Interviewer: The target is the YcgL domain-containing protein OPDIPICF_02519, from a BD1-7 clade bacterium: MKKDMNSKLLCSVYRSASREGMYLYVKTSDELSKVPDALISLLGQPELVMKFLVVPEKSVARVTGQAVMDAIEEKGFYLQMPLVEDDDMADIAQKNSKLNKLA

The starting binder is a nanobody, numbered sequentially rather than by an antibody scheme: QVKLQQSGGGLVQPGGSLRLSCAASESISSSDLLGWYRQAPGNQRELVATILDEGLTYYADSVKGRFTISRDNAKNTVYLQMNNLEPGDTAVYYCNLVPLSSLSPNVEYWGQGTQVTVSS

In silico complex, binder last:
């Protein structure tokens, strides 16, 4: 039995076929076994897109690695929801910082 | 602690329609997965429909085009509109709520069940 000294977690990331921008993070050894069946059905045959090591202090998506690891420990998965209109947020930020380069 | 109170159901002829309602005792969140299951005698409970938001729904093949799931967060209620009912739709229907937020409890909530009988 191997134990990482820094509590690293090998995660698999699945993409939703039904909604762009939704991703499901799970412990790789669990695959989808701890995900509610209704959620799997809603995501429309989720497709594995990558594996990576999560560490507590490194950001994952829009949260800390610790938050992802905590969710996987508690619920068996972490669901990343799409940000509504990410382009609108970028437009708002650009509007507020208008003309940073005038030369 | 969320309680789910179901209403609707009953006896209907083939081709008829029914609307099931399920009211939650607390505000339902946009992160709450809402669904309807059904269980006929001698069978396992099966997923009928589920909804996260207006643009993200799932329907079992056996009910596509006939059933519509919807949610009204202002009324803390999920609905199942069942049209063109068939004898094979006869079952006890259960609503279900699964909090998906990483901060929410790792639990599922179930309604009490509503009998739907489709008989000539």

What does the site look like?

Designer: All structures and outcomes here are computed, with no affinity measured. The target offers a greasy helical patch at A38, L39 and L42, strand residues F77 to L79, and two positive side chains, R19 and K75. The nanobody covers the patch with L33, L47, T50, L52, L56 and Y58. Its D53 forms a salt bridge with R19, while CDR3 hydrogen-bonds to K75 and sets L100 against L39 and F77.

Interviewer: The best design so far is our template. What happens with L33Y in CDR1 and T50L in CDR2?

Designer: That mutant is predicted to bind far more weakly. Y33 trades target A38 for L42, and L50 adds A38, which the binder's framework L47 loses. Two larger side chains may crowd this helix, though their effects can't be separated here.

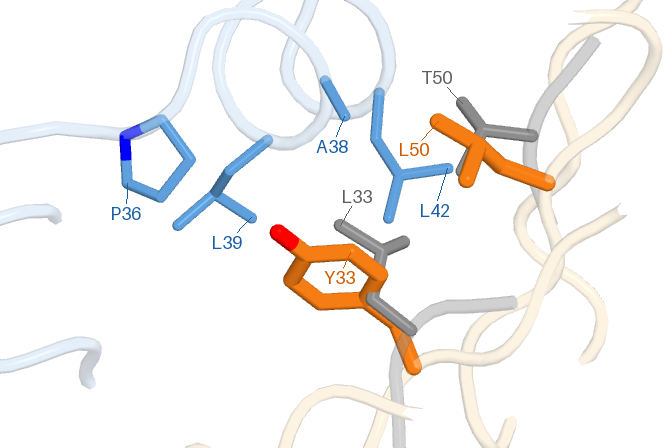
L33Y and T50L beside target A38, L39 and L42, with old side chains gray, new ones orange and target residues blue. Only one of the repeated predictions is pictured each time, with dashes for its possible hydrogen bonds; the description keeps to bonds found in a majority of the models.

Interviewer: What about P99D, in CDR3?

Designer: It is predicted to diminish binding sharply. The backbone hydrogen bonds from binder positions 99 and 105 to target K75 both disappear. An acid near lysine sounds attractive, but proline's rigid ring probably holds the loop in its bonding shape.

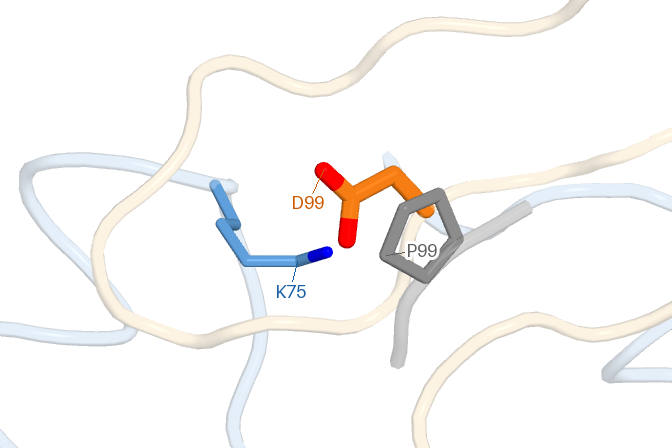
P99D with target K75.

Interviewer: And S31L, T57R and S101D, one swap in each CDR?

Designer: Together they are predicted to boost binding, and this becomes the template. Binder S31 had no lasting contact, whereas leucine reaches target M81, a suitably hydrophobic partner. Binder S102 also picks up target Y78. R57 and D101 only graze the target, like their predecessors. The leucine is a plausible contributor, but it isn't isolated.

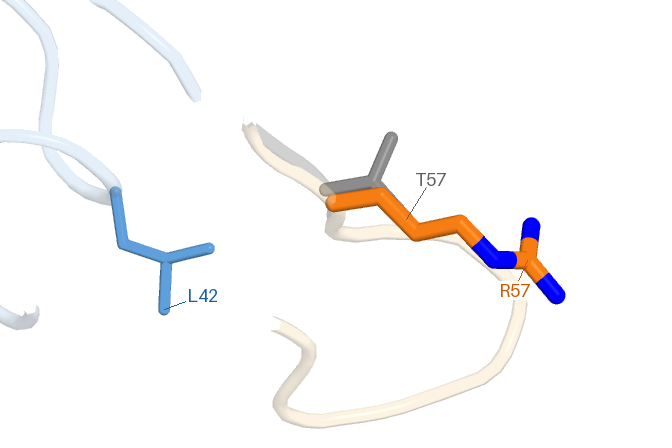
T57R near target L42.

Interviewer: Suppose L31S and D101S restore those serines, alongside S104V in CDR3?

Designer: The mutant is predicted to bind more weakly. Position 31 loses target M81, although V104 makes a backbone hydrogen bond to target K75. That fits a useful role for L31, without ruling out the other swaps.

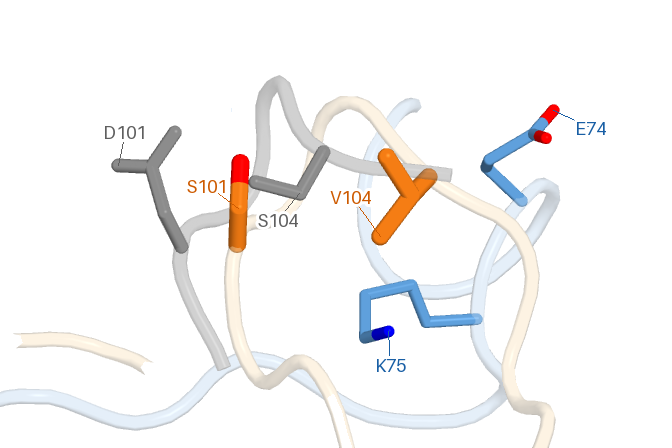
S104V and D101S near target E74 and K75.

Interviewer: How about L33S, with S102Y and E108F in CDR3?

Designer: These are predicted to diminish binding greatly, and the complex cannot be modelled reliably. In the template, L33 covers target A38 and L39, S102 meets Y78, and E108 skims P36. A small polar serine at 33 may leave the greasy patch uncovered, but there are no trustworthy new contacts to check.

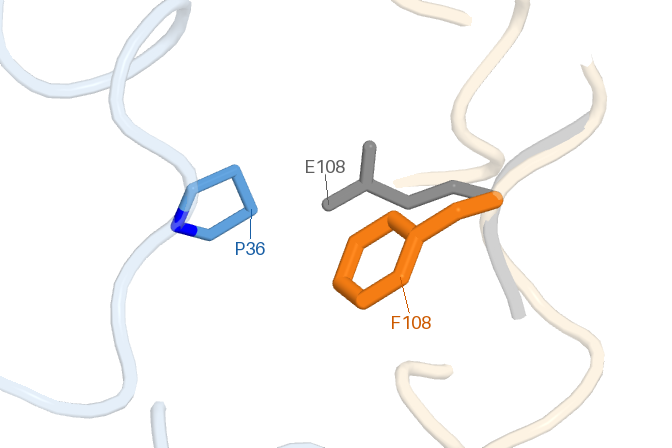
E108F near target P36, with the mutant superimposed on the earlier design's pose.

Interviewer: What does L100F do in CDR3?

Designer: This swap alone is predicted to make the nanobody bind much more weakly, again with no dependable pose. The leucine nestles among target L39, F77 and L79. Phenylalanine is hydrophobic too, so its broad, rigid ring is the likely problem.

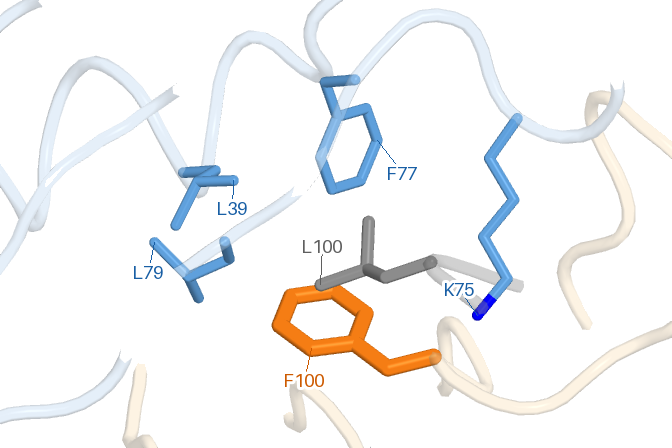
L100F among target L39, K75, F77 and L79.

Interviewer: Take G55S and R57F in CDR2, with N106R in CDR3.

Designer: Predicted binding is essentially unchanged, so the template stays. Where asparagine just rested against target K75, R106 hydrogen-bonds to the backbone of K34 and K75. Meanwhile, position 55 loses its backbone bond to target R19, and binder Y58 loses target L42. Gains and losses may cancel.

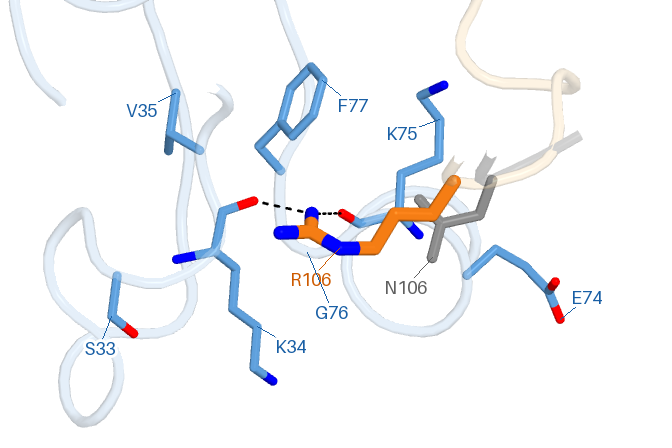
N106R with target residues including K34 and K75.

Interviewer: And R57I, plus D101G and L103G in CDR3?

Designer: That combination is predicted to diminish binding. I57 gains a backbone bond to target R19, but binder S102 loses target Y78. Neither replaced CDR3 residue had much contact, so perhaps two glycines make the loop too flexible.

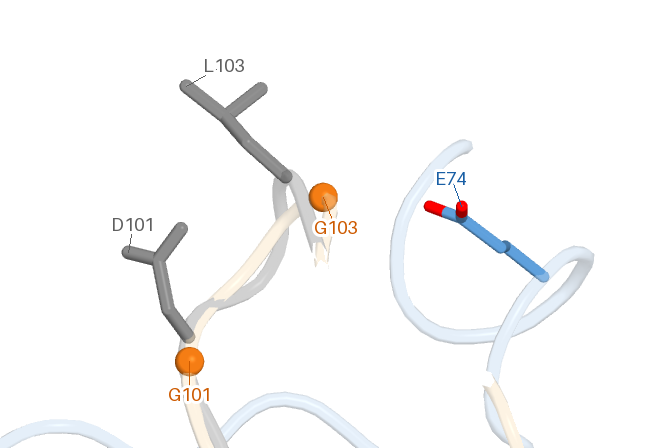
L103G and D101G near target E74.

Interviewer: What follows from L33K, with T50V and D53L in CDR2?

Designer: The mutant is predicted to bind far more weakly, and its placement is uncertain. It puts a charge where leucine covered target A38 and L39, makes the threonine beside L42 nonpolar, and removes the acid that paired with R19. Any of these could contribute.

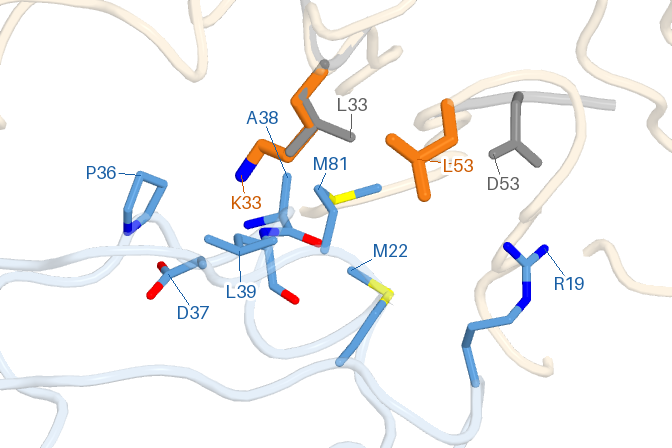
D53L and L33K near target R19, A38 and L39, with the mutant superimposed on the earlier design's pose.

Interviewer: How do L52T and G55R in CDR2 fare with E108Q?

Designer: They are predicted to diminish binding. The shorter T52 keeps target L42 but loses M81. Position 55 gives up its backbone bond to target R19, and binder D53 loses its salt bridge, perhaps because the new arginine brings positive charge too close to R19. Q108 stays peripheral.

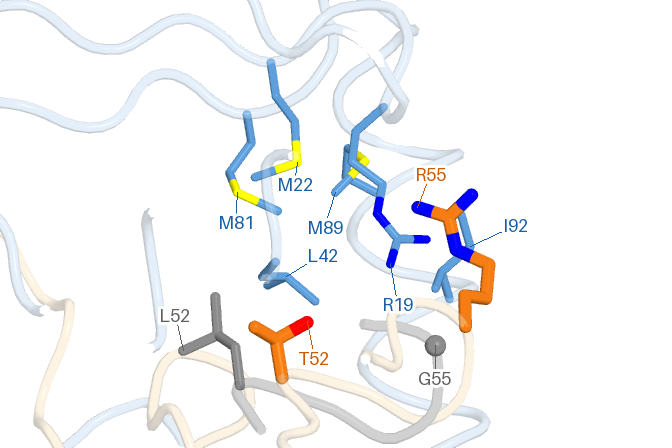
G55R and L52T near target R19, L42 and M81.

Interviewer: What about L56I in CDR2, together with D101G?

Designer: This mutant is predicted to bind more weakly too. Leucine spans target S18, R19, M22 and L42, while isoleucine retains only R19 and L42. The binder's D53 salt bridge also goes, though its R57 gains a backbone bond to R19. Branching nearer the backbone may fit poorly, but the glycine could share responsibility.

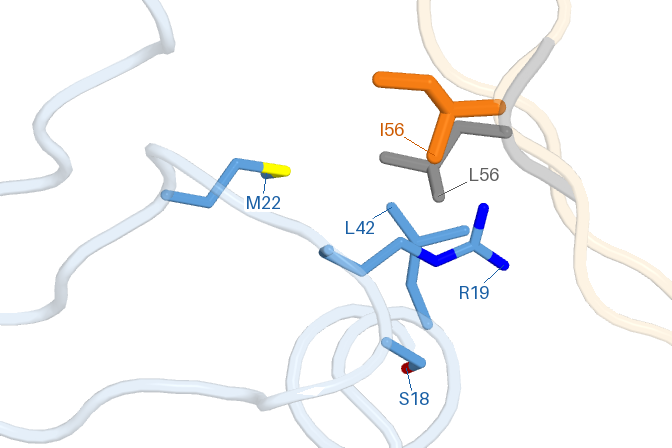
L56I among target S18, R19, M22 and L42.

Interviewer: And V98F with E108F, both in CDR3?

Designer: Predicted binding stays about level. F98 extends valine's contact with target P36 to K75 and F77, and F108 settles against P36. The rings seem tolerated, but the contacts don't explain why they bring no gain.

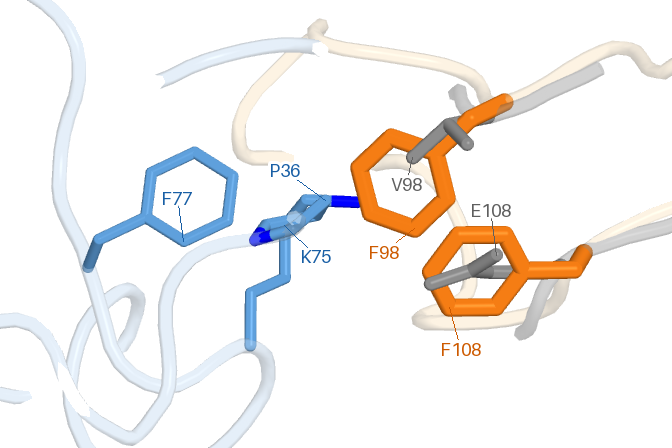
V98F and E108F near target P36, K75 and F77.

Interviewer: What does T50I do alone?

Designer: It is predicted to diminish binding severely. Isoleucine keeps target L42 and adds A38, while binder L47 loses A38, just as in the mutant containing T50L. This suggests little spare room at 50. Threonine's hydroxyl may matter too, since all the replacements lack it, including the similarly sized valine.

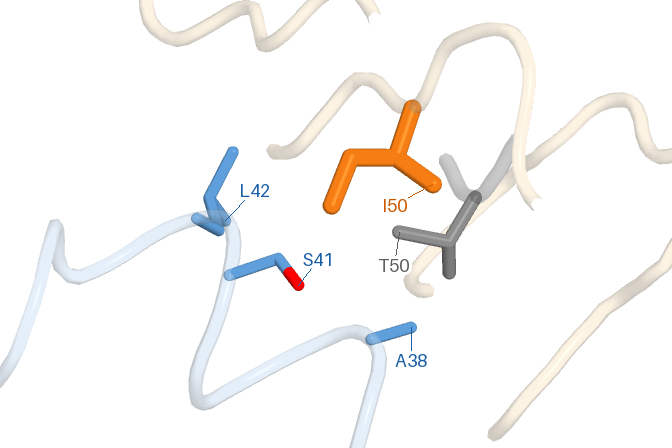
T50I against target A38, S41 and L42.

Interviewer: And N106R by itself?

Designer: The nanobody is predicted to bind more tightly, making this the template. Arginine keeps the contact with target K75 and adds hydrogen bonds to the backbone of K34 and K75. Its long side chain and hydrogen-bond donors suit backbone carbonyls, even among lysines. The accompanying G55S and R57F probably masked this benefit earlier.

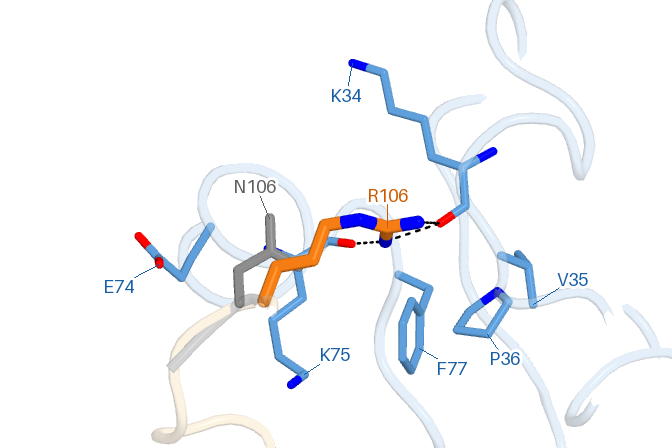
N106R with target residues including K34, E74 and K75.

Interviewer: How about D53W with S104V?

Designer: The pair is predicted to diminish binding. Tryptophan only brushes target R19 and M81, with no salt bridge. Valine keeps a backbone bond to target K75 but lacks serine's hydroxyl for side-chain bonding. Binder L52, L56 and P105 shed contacts as well. Either lost polar group could matter.

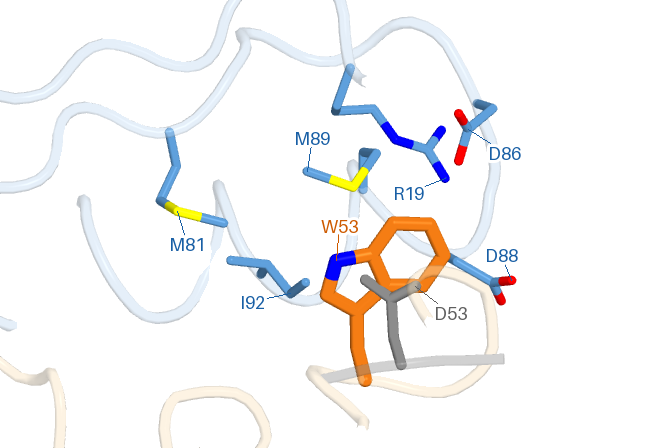
D53W near target R19 and M81, with the old binder superimposed on the new pose.

Interviewer: What of V98I and S102H, in CDR3?

Designer: This mutant is predicted to bind more tightly and becomes the template. V98 now only skims target P36, and the larger isoleucine sits firmly against it. Histidine keeps serine's contact with target Y78, offering ring against ring, and binder R106 adds a backbone bond to target E74. A snugger fit is plausible, but neither swap can be credited alone.

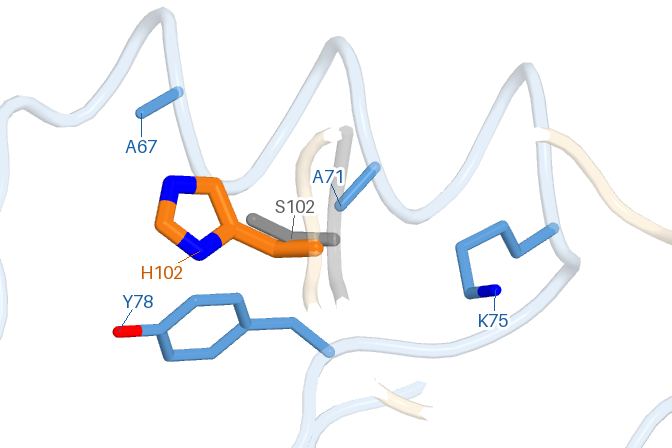
S102H near target A67, A71, K75 and Y78.

Interviewer: And L100I?

Designer: It is predicted to diminish binding. Isoleucine holds target F77 and L79 but no longer reaches L39, and binder L56 loses target S18. Taken with L100F, that suggests the pocket selects for leucine's shape.

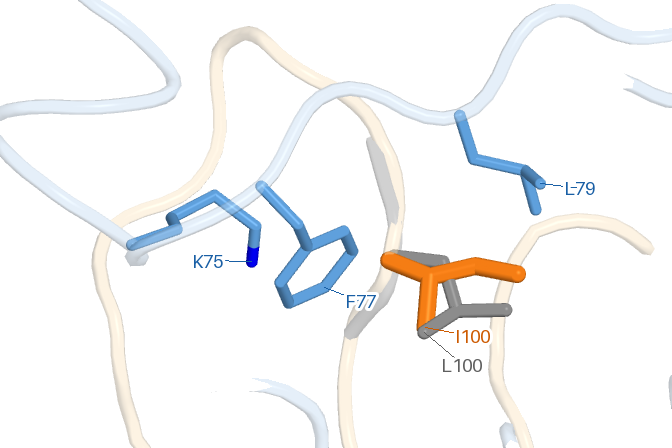
L100I near target K75, F77 and L79, with the old binder superimposed on the new pose.

Interviewer: Which design comes out best overall?

Designer: The one carrying S31L, T57R, V98I, S101D, S102H and N106R. It has a confidently modelled interface and is predicted to bind far more tightly than the start: QVKLQQSGGGLVQPGGSLRLSCAASESISSLDLLGWYRQAPGNQRELVATILDEGLRYYADSVKGRFTISRDNAKNTVYLQMNNLEPGDTAVYYCNLIPLDHLSPRVEYWGQGTQVTVSS

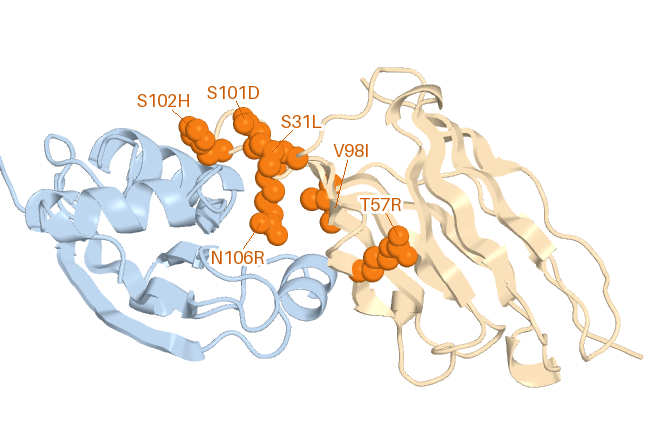
The final complex, with the target pale blue, the binder pale orange and side chains that differ from the start as orange spheres.

Interviewer: So what does this target want from a binder?

Designer: The predictions favor a closely fitted hydrophobic core with polar anchors on either side. Binder L33, L47, L52, L56, Y58 and a small T50 cover the target's A38 to L42 helix, and L100 fits among L39, F77 and L79. An acid at binder position 53 pairs with target R19. Binder P99, S104 and P105 hydrogen-bond to target K75, while R106 reaches the target's backbone.

Around the edges, they favor binder L31 against target M81, I98 against P36 and H102 against Y78, although these gains come only in combinations.

The clearest things to avoid are a bulkier side chain at 50, an acid replacing P99, and phenylalanine or isoleucine at 100. Combined swaps also argue against disturbing L33, D53 or the CDR2 leucines, or adding glycines to CDR3. On this target, extra contacts alone do not ensure tighter predicted binding.